A phenylalanine, its flat ring set on a β-strand among mostly polar neighbours, is the most distinctive residue of the site considered here. The target is a mycobacterial MmpS family protein, and the binder is a nanobody. All structures and binding changes here are computed, with none confirmed by measurement.

Target: MRDTFGVNGGAGSGEGNAGDTKPFHPKHITYEITGVPDGTVDANYRDENGQPHLVDGVPLPWSFTIVTTLPSMSANIVAQGSTTVHALRCRVIVDGEVRDDRNSSEYQPFIYCLVKSV

Starting nanobody: QVQLQESGGGLVQAGGSLRLSCAASGHISSLKTMGWFRQAPGKEREFVGAITVSGDYTSYADSVKDRFTISRDNAKNTVYLEMNNLKPEDTAVYYCAAGFLVSRGLHVEALYAYWGQGTQVTVSS

Modelled complex:
């Protein structure tokens, strides 16, 4: 009887169709950068393979979503705005949950958001 | 797509000097900072120092301040670490790193996008 309920292994399901985190469940990671005023940004983010990916001179606001099956990757973005940008905000959103959200409210051409493990 | 290649490591006696080099190649136009980290056996990797590509800002770990100097040759896209008055506790694998940082946060390892393979420095007593 215990084997047919979703309580095996504590609070999760023990069968292969359980809704708990599995090694190959795809995760949607969205990187967002906004600026004040609008301008351009150079950014480096972790792609779906955990590798650095560079975008140069892209317009603000900037957003990009990757889908990853890696069981435990860092989701980091670092960005530098053009010289006309005086404030930046970054966010990292994993499966709809905001995992990091930072602001720079002074003239600073760079910002970063770090999620150690998604 | 940036490659970093370190050189200049080796065995040196305490009180001696070494100069490490790190050459950057590939898509380097967007890099803003190059720096050095090191990892001693059984320890976490730690910040050593960094320089902005413009050359107008440098930062050093307290443990190496006044003994190590970072410089950059813009024509060769190469950063150097001049290590003087070396001590046995400086023994480590030294890694070159590069990223987009232009000021604060230069000591934060997670913000560096590209890494070299490392070069061994061994300081005998």
């Amino acid at each position: 009887m215990r084997d047919t309920f979703g309580v095996n292994g504590g609070a999760g399901s023990g069968e292969g169709n359980a809704g708990d985190t599995k090694p190959f469940h795809p995760k949607h990671i969205t990187y967002e950068i906004t600026g004040v005023p609008d301008g351009t940004v150079d950014a480096n983010y972790r792609d779906e393979n955990g590798q650095p990916h560079l975008v140069d001179g892209v317009p603000l606001p900037w957003s990009f979503t990757i889908v990853t099956t890696l069981p435990s990757m860092s989701a980091n973005i670092v960005a530098q705005g053009s010289t006309t940008v005086h404030a930046l905000r970054c966010r990292v959103i994993v499966d709809g949950e905001v995992r990091d959200d930072r602001n720079s409210s002074e003239y600073q051409p760079f910002i970063y958001c770090l999620v150690k493990s998604v | 797509q940036v490659q970093l290649q370190e050189s200049g490591g080796g065995l040196v006696q305490a009180g001696g000097s070494l100069r490490l080099s790190c050459a950057a190649s590939g898509h380097i136009s967007s890099l803003k900072t190059m720096g050095w980290f090191r990892q001693a056996p059984g320890k976490e990797r730690e910040f050593v120092g960094a320089i902005t590509v413009s050359g107008d800002y440098t930062s050093y770990a307290d443990s190496v301040k006044d003994r190590f100097t970072i410089s950059r040759d813009n024509a060769k896209n190469t950063v150097y670490l001049e290590m003087n008055n070396l001590k046995p506790e400086d023994t480590a694998v030294y890694y070159c790193a590069a990223g987009f940082l232009v000021s604060r946060g230069l000591h934060v390892e997670a913000l560096y996008a590209y890494w070299g393979q490392g070069t061994q420095v061994t300081v005998s007593s």

Numbering runs sequentially along each chain, without an antibody scheme. Each candidate is built on the best design so far, and its swaps are kept only if it does better. Swapped binder residues lie in CDR3 unless noted.

Problem: The starting nanobody has no reliable placement on the target, so its contacts are unknown. Does V102L make it a better or a worse binder?

Solution: A worse one, by prediction. The placement stays uncertain, leaving no contacts to explain why.

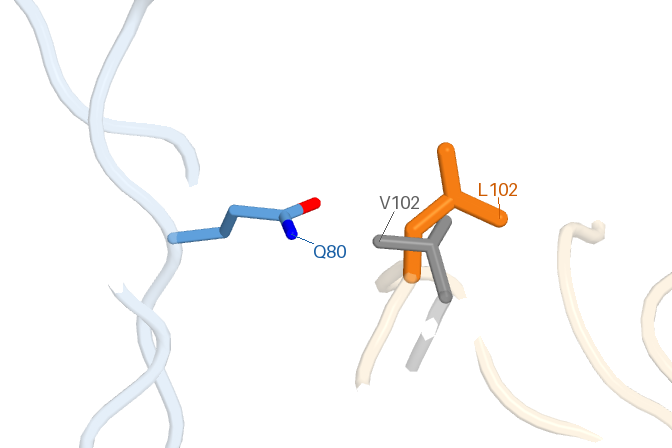
V102L near target Q80, with the old binder overlaid on the new pose, the old side chain gray, the new one orange and target residues blue. Here and below, any dashes link polar atoms that lie close in one sampled model; some don't hold up in repeat predictions, and the text doesn't count them.

Problem: With R104K, at another position without known contacts, is binding tightened or loosened?

Solution: Seemingly neither, as modelled. Lysine preserves the positive charge, and the binder remains unsettled.

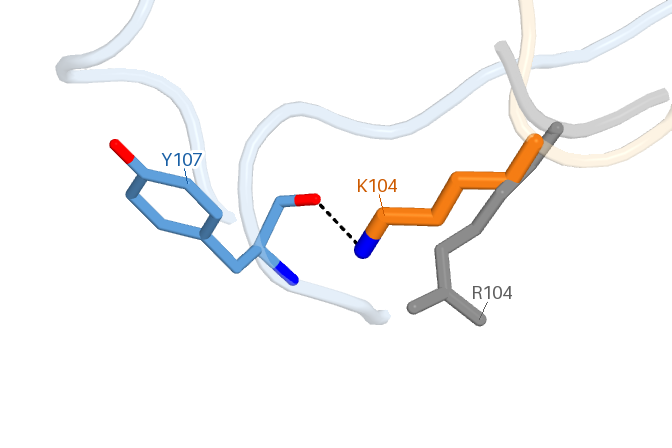
R104K near target Y107, with the old binder overlaid on the new pose.

Problem: Neither K32, in CDR1, nor F100 has a known partner. What are K32L and F100Y likely to do to binding?

Solution: Likely diminish it. One removes a charge and the other adds a hydroxyl, but no dependable pose shows which matters.

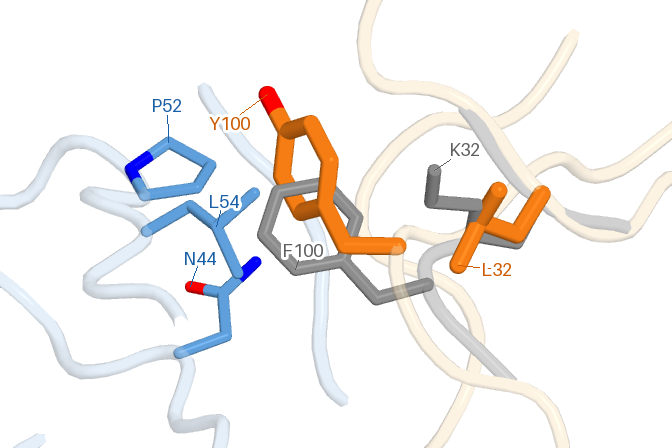
F100Y and K32L, with target N44, P52 and L54 and the old binder overlaid on the new pose.

Problem: L101 and A113 also lack defined contacts. Do L101W and A113S make a better or a worse binder?

Solution: A worse binder is predicted. The pose is still unresolved, so neither the bulky ring nor the added hydroxyl can be singled out.

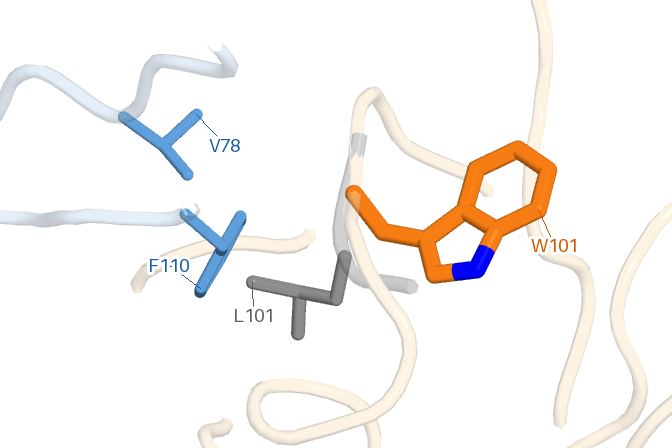
L101W with target V78 and F110.

Problem: S103E and A110E put acids at two positions with no established partners. Is binding tightened or loosened?

Solution: Tightened, by the look of the model, and both swaps are kept. A credible pose appears, in which binder E110 lies against target L114 and K116, forming a salt bridge with the lysine. E103 finds no lasting partner. The charge pair may help anchor the loop, though the swaps are not tested separately.

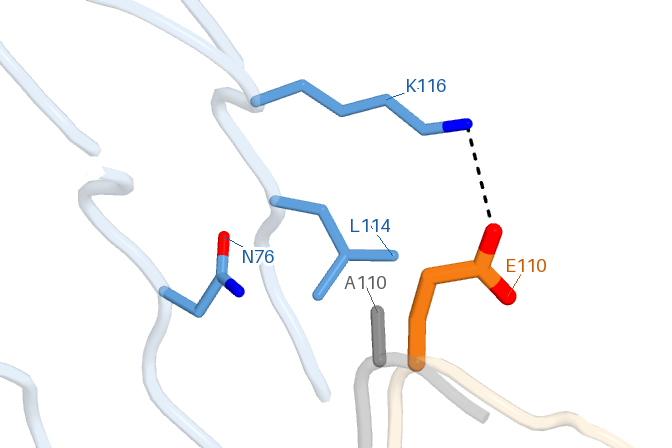
A110E with target N76, L114 and K116.

Problem: Binder H27, in CDR1, grazes target L54, while R104 and E110 form salt bridges with target E106 and K116. What are H27V, R104P and E110G likely to do?

Solution: Likely diminish binding sharply. The pose becomes unreliable. Both charge pairs are removed, and proline and glycine may alter the loop's shape, but the blame cannot be divided.

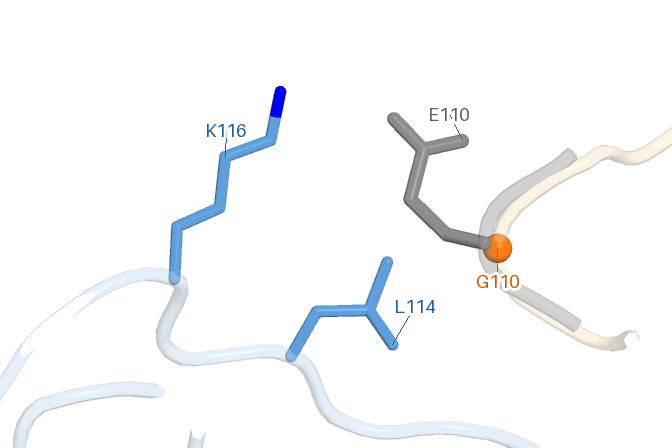
E110G, with the variant overlaid on the earlier pose beside target L114 and K116.

Problem: Binder V102 rests against target Q80. Does V102N give a better or a worse binder?

Solution: Neither; predicted binding stays comparable, and valine remains. Asparagine hydrogen-bonds to Q80, perhaps just repaying the lost packing and the cost of shedding water.

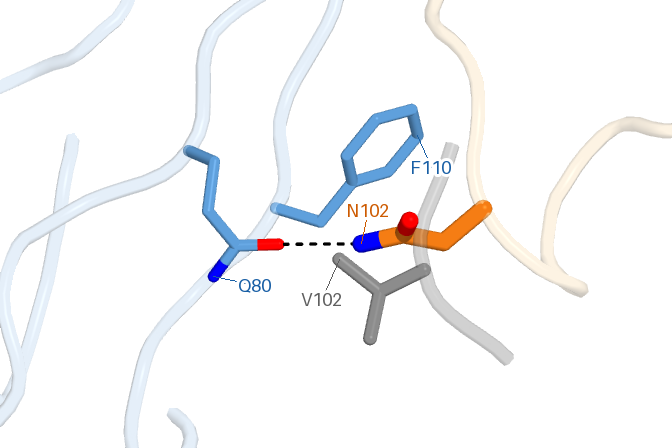
V102N with target Q80 and F110.

Problem: Binder F100 lies on target D42, N44 and V78, and binder E110 meets target L114 and K116. With F100H and E110R, is binding tightened or loosened?

Solution: Greatly loosened, in the prediction, with no trustworthy pose. Arginine could repel K116, and histidine offers a smaller, more polar ring; either might be responsible.

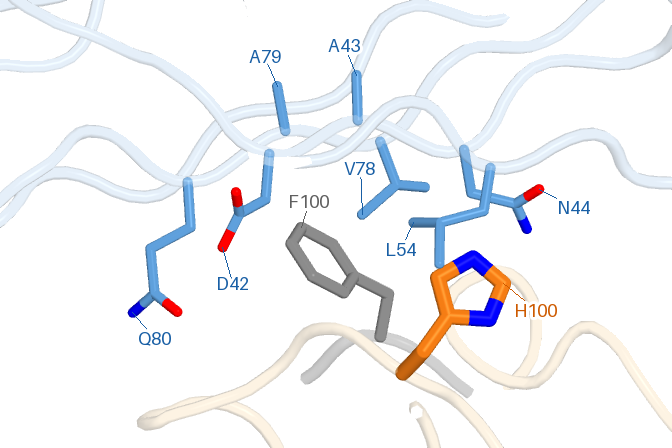
F100H with target residues including D42, N44 and V78.

Problem: Binder L111 nestles against target F110 and Y112. What is L111V likely to do to binding?

Solution: Likely diminish it, and the pose turns uncertain. Valine is one carbon smaller and may not fill the space beside these rings.

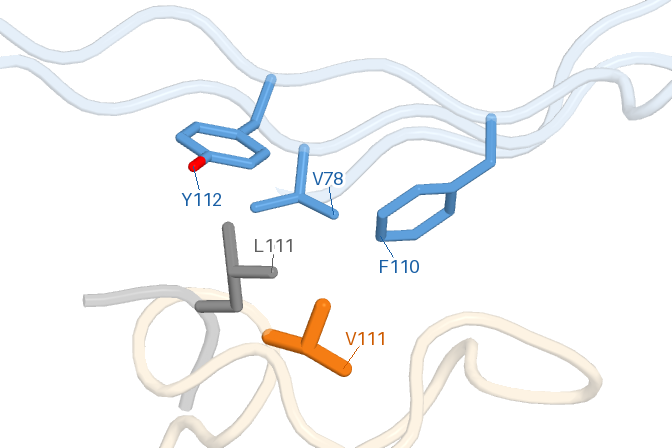
L111V with target V78, F110 and Y112.

Problem: Binder L101 touches target F110, L111 touches F110 and Y112, and G105 has no regular partner. Do L101F, G105H and L111I make a better or a worse binder?

Solution: A better one is predicted, and all three are kept. The pose shifts, and F101 spreads across target D42, A43, N44, V78, Q80 and F110. I111 retains only F110, while H105 has no stable contact. Elsewhere, the backbone of binder V102 hydrogen-bonds to Q80, binder E103 reaches target F110, and binder E110 reaches target Y112. The broad phenyl ring plausibly suits this strand surface, though its contribution is not isolated.

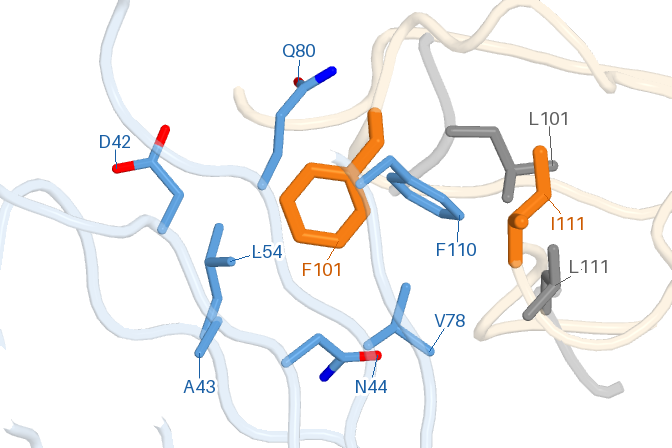
L101F and L111I with target residues including N44, V78, Q80 and F110.

Problem: Binder E103 now leans on target F110. With E103S, restoring the original serine, is binding tightened or loosened?

Solution: Much tightened, by the look of the model, so the swap is kept. Serine still touches F110. Binder H105 gains a hydrogen bond to target E106 and packing against F110, and I111 reaches target V78. Binder R104 loses a hydrogen bond to the backbone of target Y107, and binder E110 leaves Y112. Removing an acid near E106 may relieve repulsion and let the loop settle.

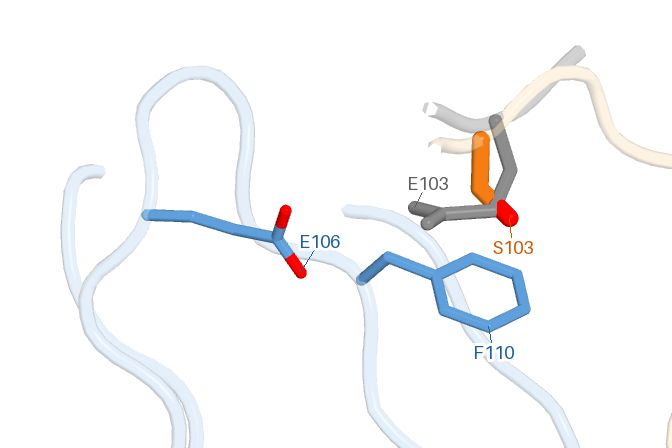
E103S with target E106 and F110.

Problem: Binder F101 covers the patch around target V78 and F110, while binder E110 now contacts only target L114. What are F101I and E110A likely to do?

Solution: Likely diminish binding greatly, and no clear pose survives. Isoleucine probably cannot cover the ring's footprint, although shortening the glutamate may also contribute.

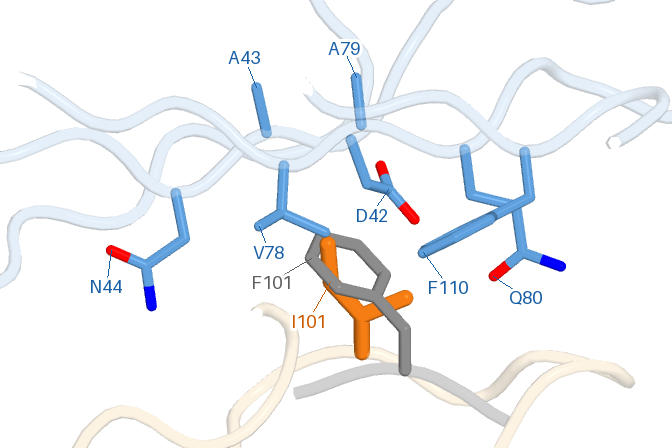
F101I with target residues including N44, V78, Q80 and F110.

Problem: Binder F100 sits on target N44 and L54, R104 pairs with target E106, and Y114 rests on target P52. Do F100N, R104L and Y114F make a better or a worse binder?

Solution: A far worse one, by prediction. N100 hydrogen-bonds to N44 but leaves L54, L104 has no consistent contact, and F114 stays on P52. The backbone of binder A113 also loses its hydrogen bond to target R46. One new polar contact apparently cannot offset these combined losses.

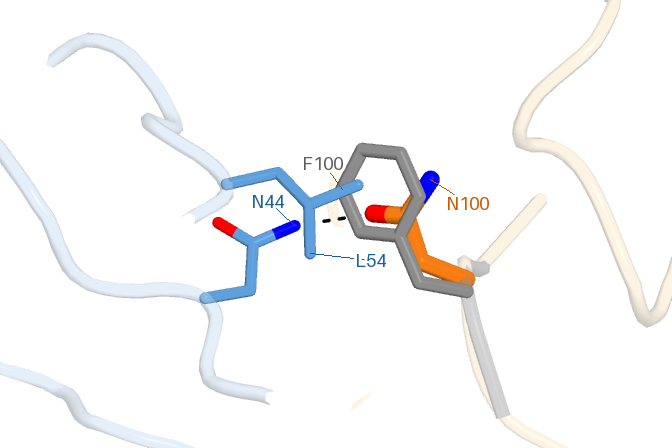
F100N with target N44 and L54.

Problem: With Y114S alone, replacing the binder ring that lies on target P52, is binding tightened or loosened?

Solution: Greatly loosened, as modelled. Serine keeps no steady hold on the target. Aromatic faces stack well against proline, so the lost ring is the likely cause.

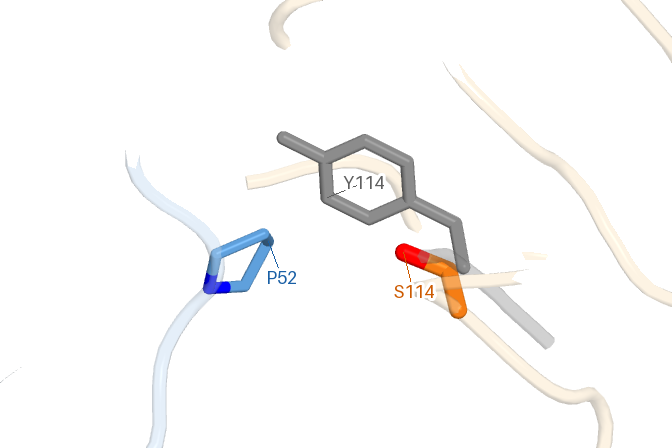
Y114S with target P52.

Problem: Binder S30, in CDR1, brushes target L54. H105 hydrogen-bonds to target E106 and touches F110 and Y112, while A113 touches target P52 and bonds through its backbone to R46. What are S30I, H105W and A113Y likely to do?

Solution: Likely diminish binding severely, leaving the placement in doubt. All three add bulk, so crowding is plausible, but its source is unclear.

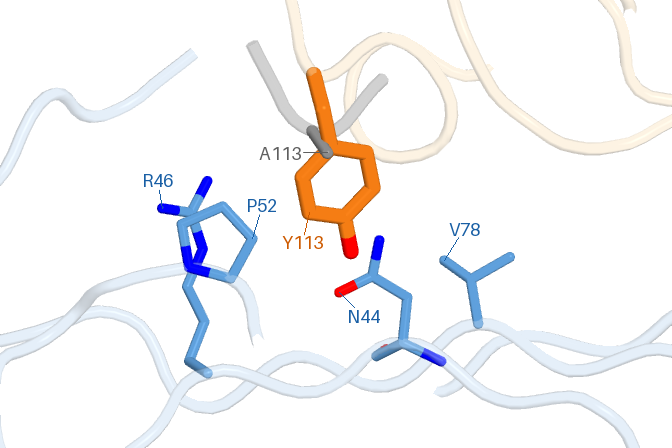
A113Y with target N44, R46, P52 and V78.

Problem: Binder R104 forms a salt bridge with target E106. Does R104I alone give a better or a worse binder?

Solution: Neither; predicted binding stays comparable, and arginine remains. Isoleucine only skims E106, suggesting that this bridge adds little and that the earlier loss involving R104L arose mainly from its companion swaps.

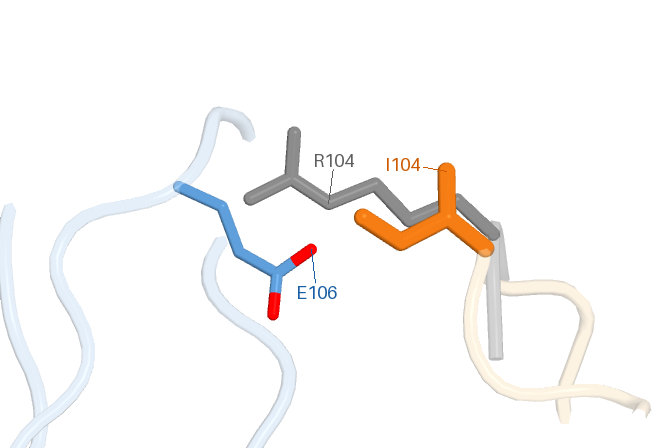
R104I with target E106.

The best design overall is the candidate that restores S103. It carries L101F, G105H, A110E and L111I, has a confidently modelled interface, and is predicted to bind far better than the start.

Final nanobody: QVQLQESGGGLVQAGGSLRLSCAASGHISSLKTMGWFRQAPGKEREFVGAITVSGDYTSYADSVKDRFTISRDNAKNTVYLEMNNLKPEDTAVYYCAAGFFVSRHLHVEEIYAYWGQGTQVTVSS

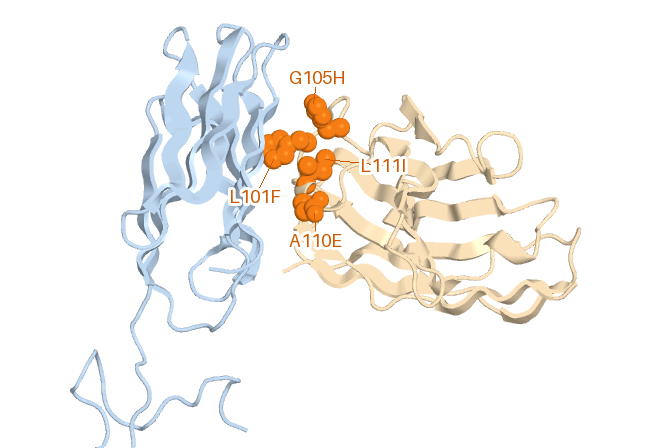
The final complex, with the target pale blue, the binder pale orange and side chains differing from the start as orange spheres.

For this target, the predictions favor a CDR3 that lays rings and nonpolar side chains across the strands. Binder F101 covers the patch around target V78 and F110, F100 meets N44 and L54, and an aromatic at 114 covers P52. Binder position 111 suits leucine or isoleucine, which joins V108 against target Y112. Small, neutral S103 and hydrogen-bonding H105 suit the region by target E106 and F110, while binder E110 rests on target L114. Backbone bonds from binder 102 and 113 reach target Q80 and R46.

The predictions tolerate asparagine at binder 102 and isoleucine at 104. They disfavor glutamate at 103, valine at 111 and serine at 114. Less certainly, because those swaps come in groups, they also argue against losing the phenyl rings at 100 and 101, replacing E110, or adding bulk at 105 and 113.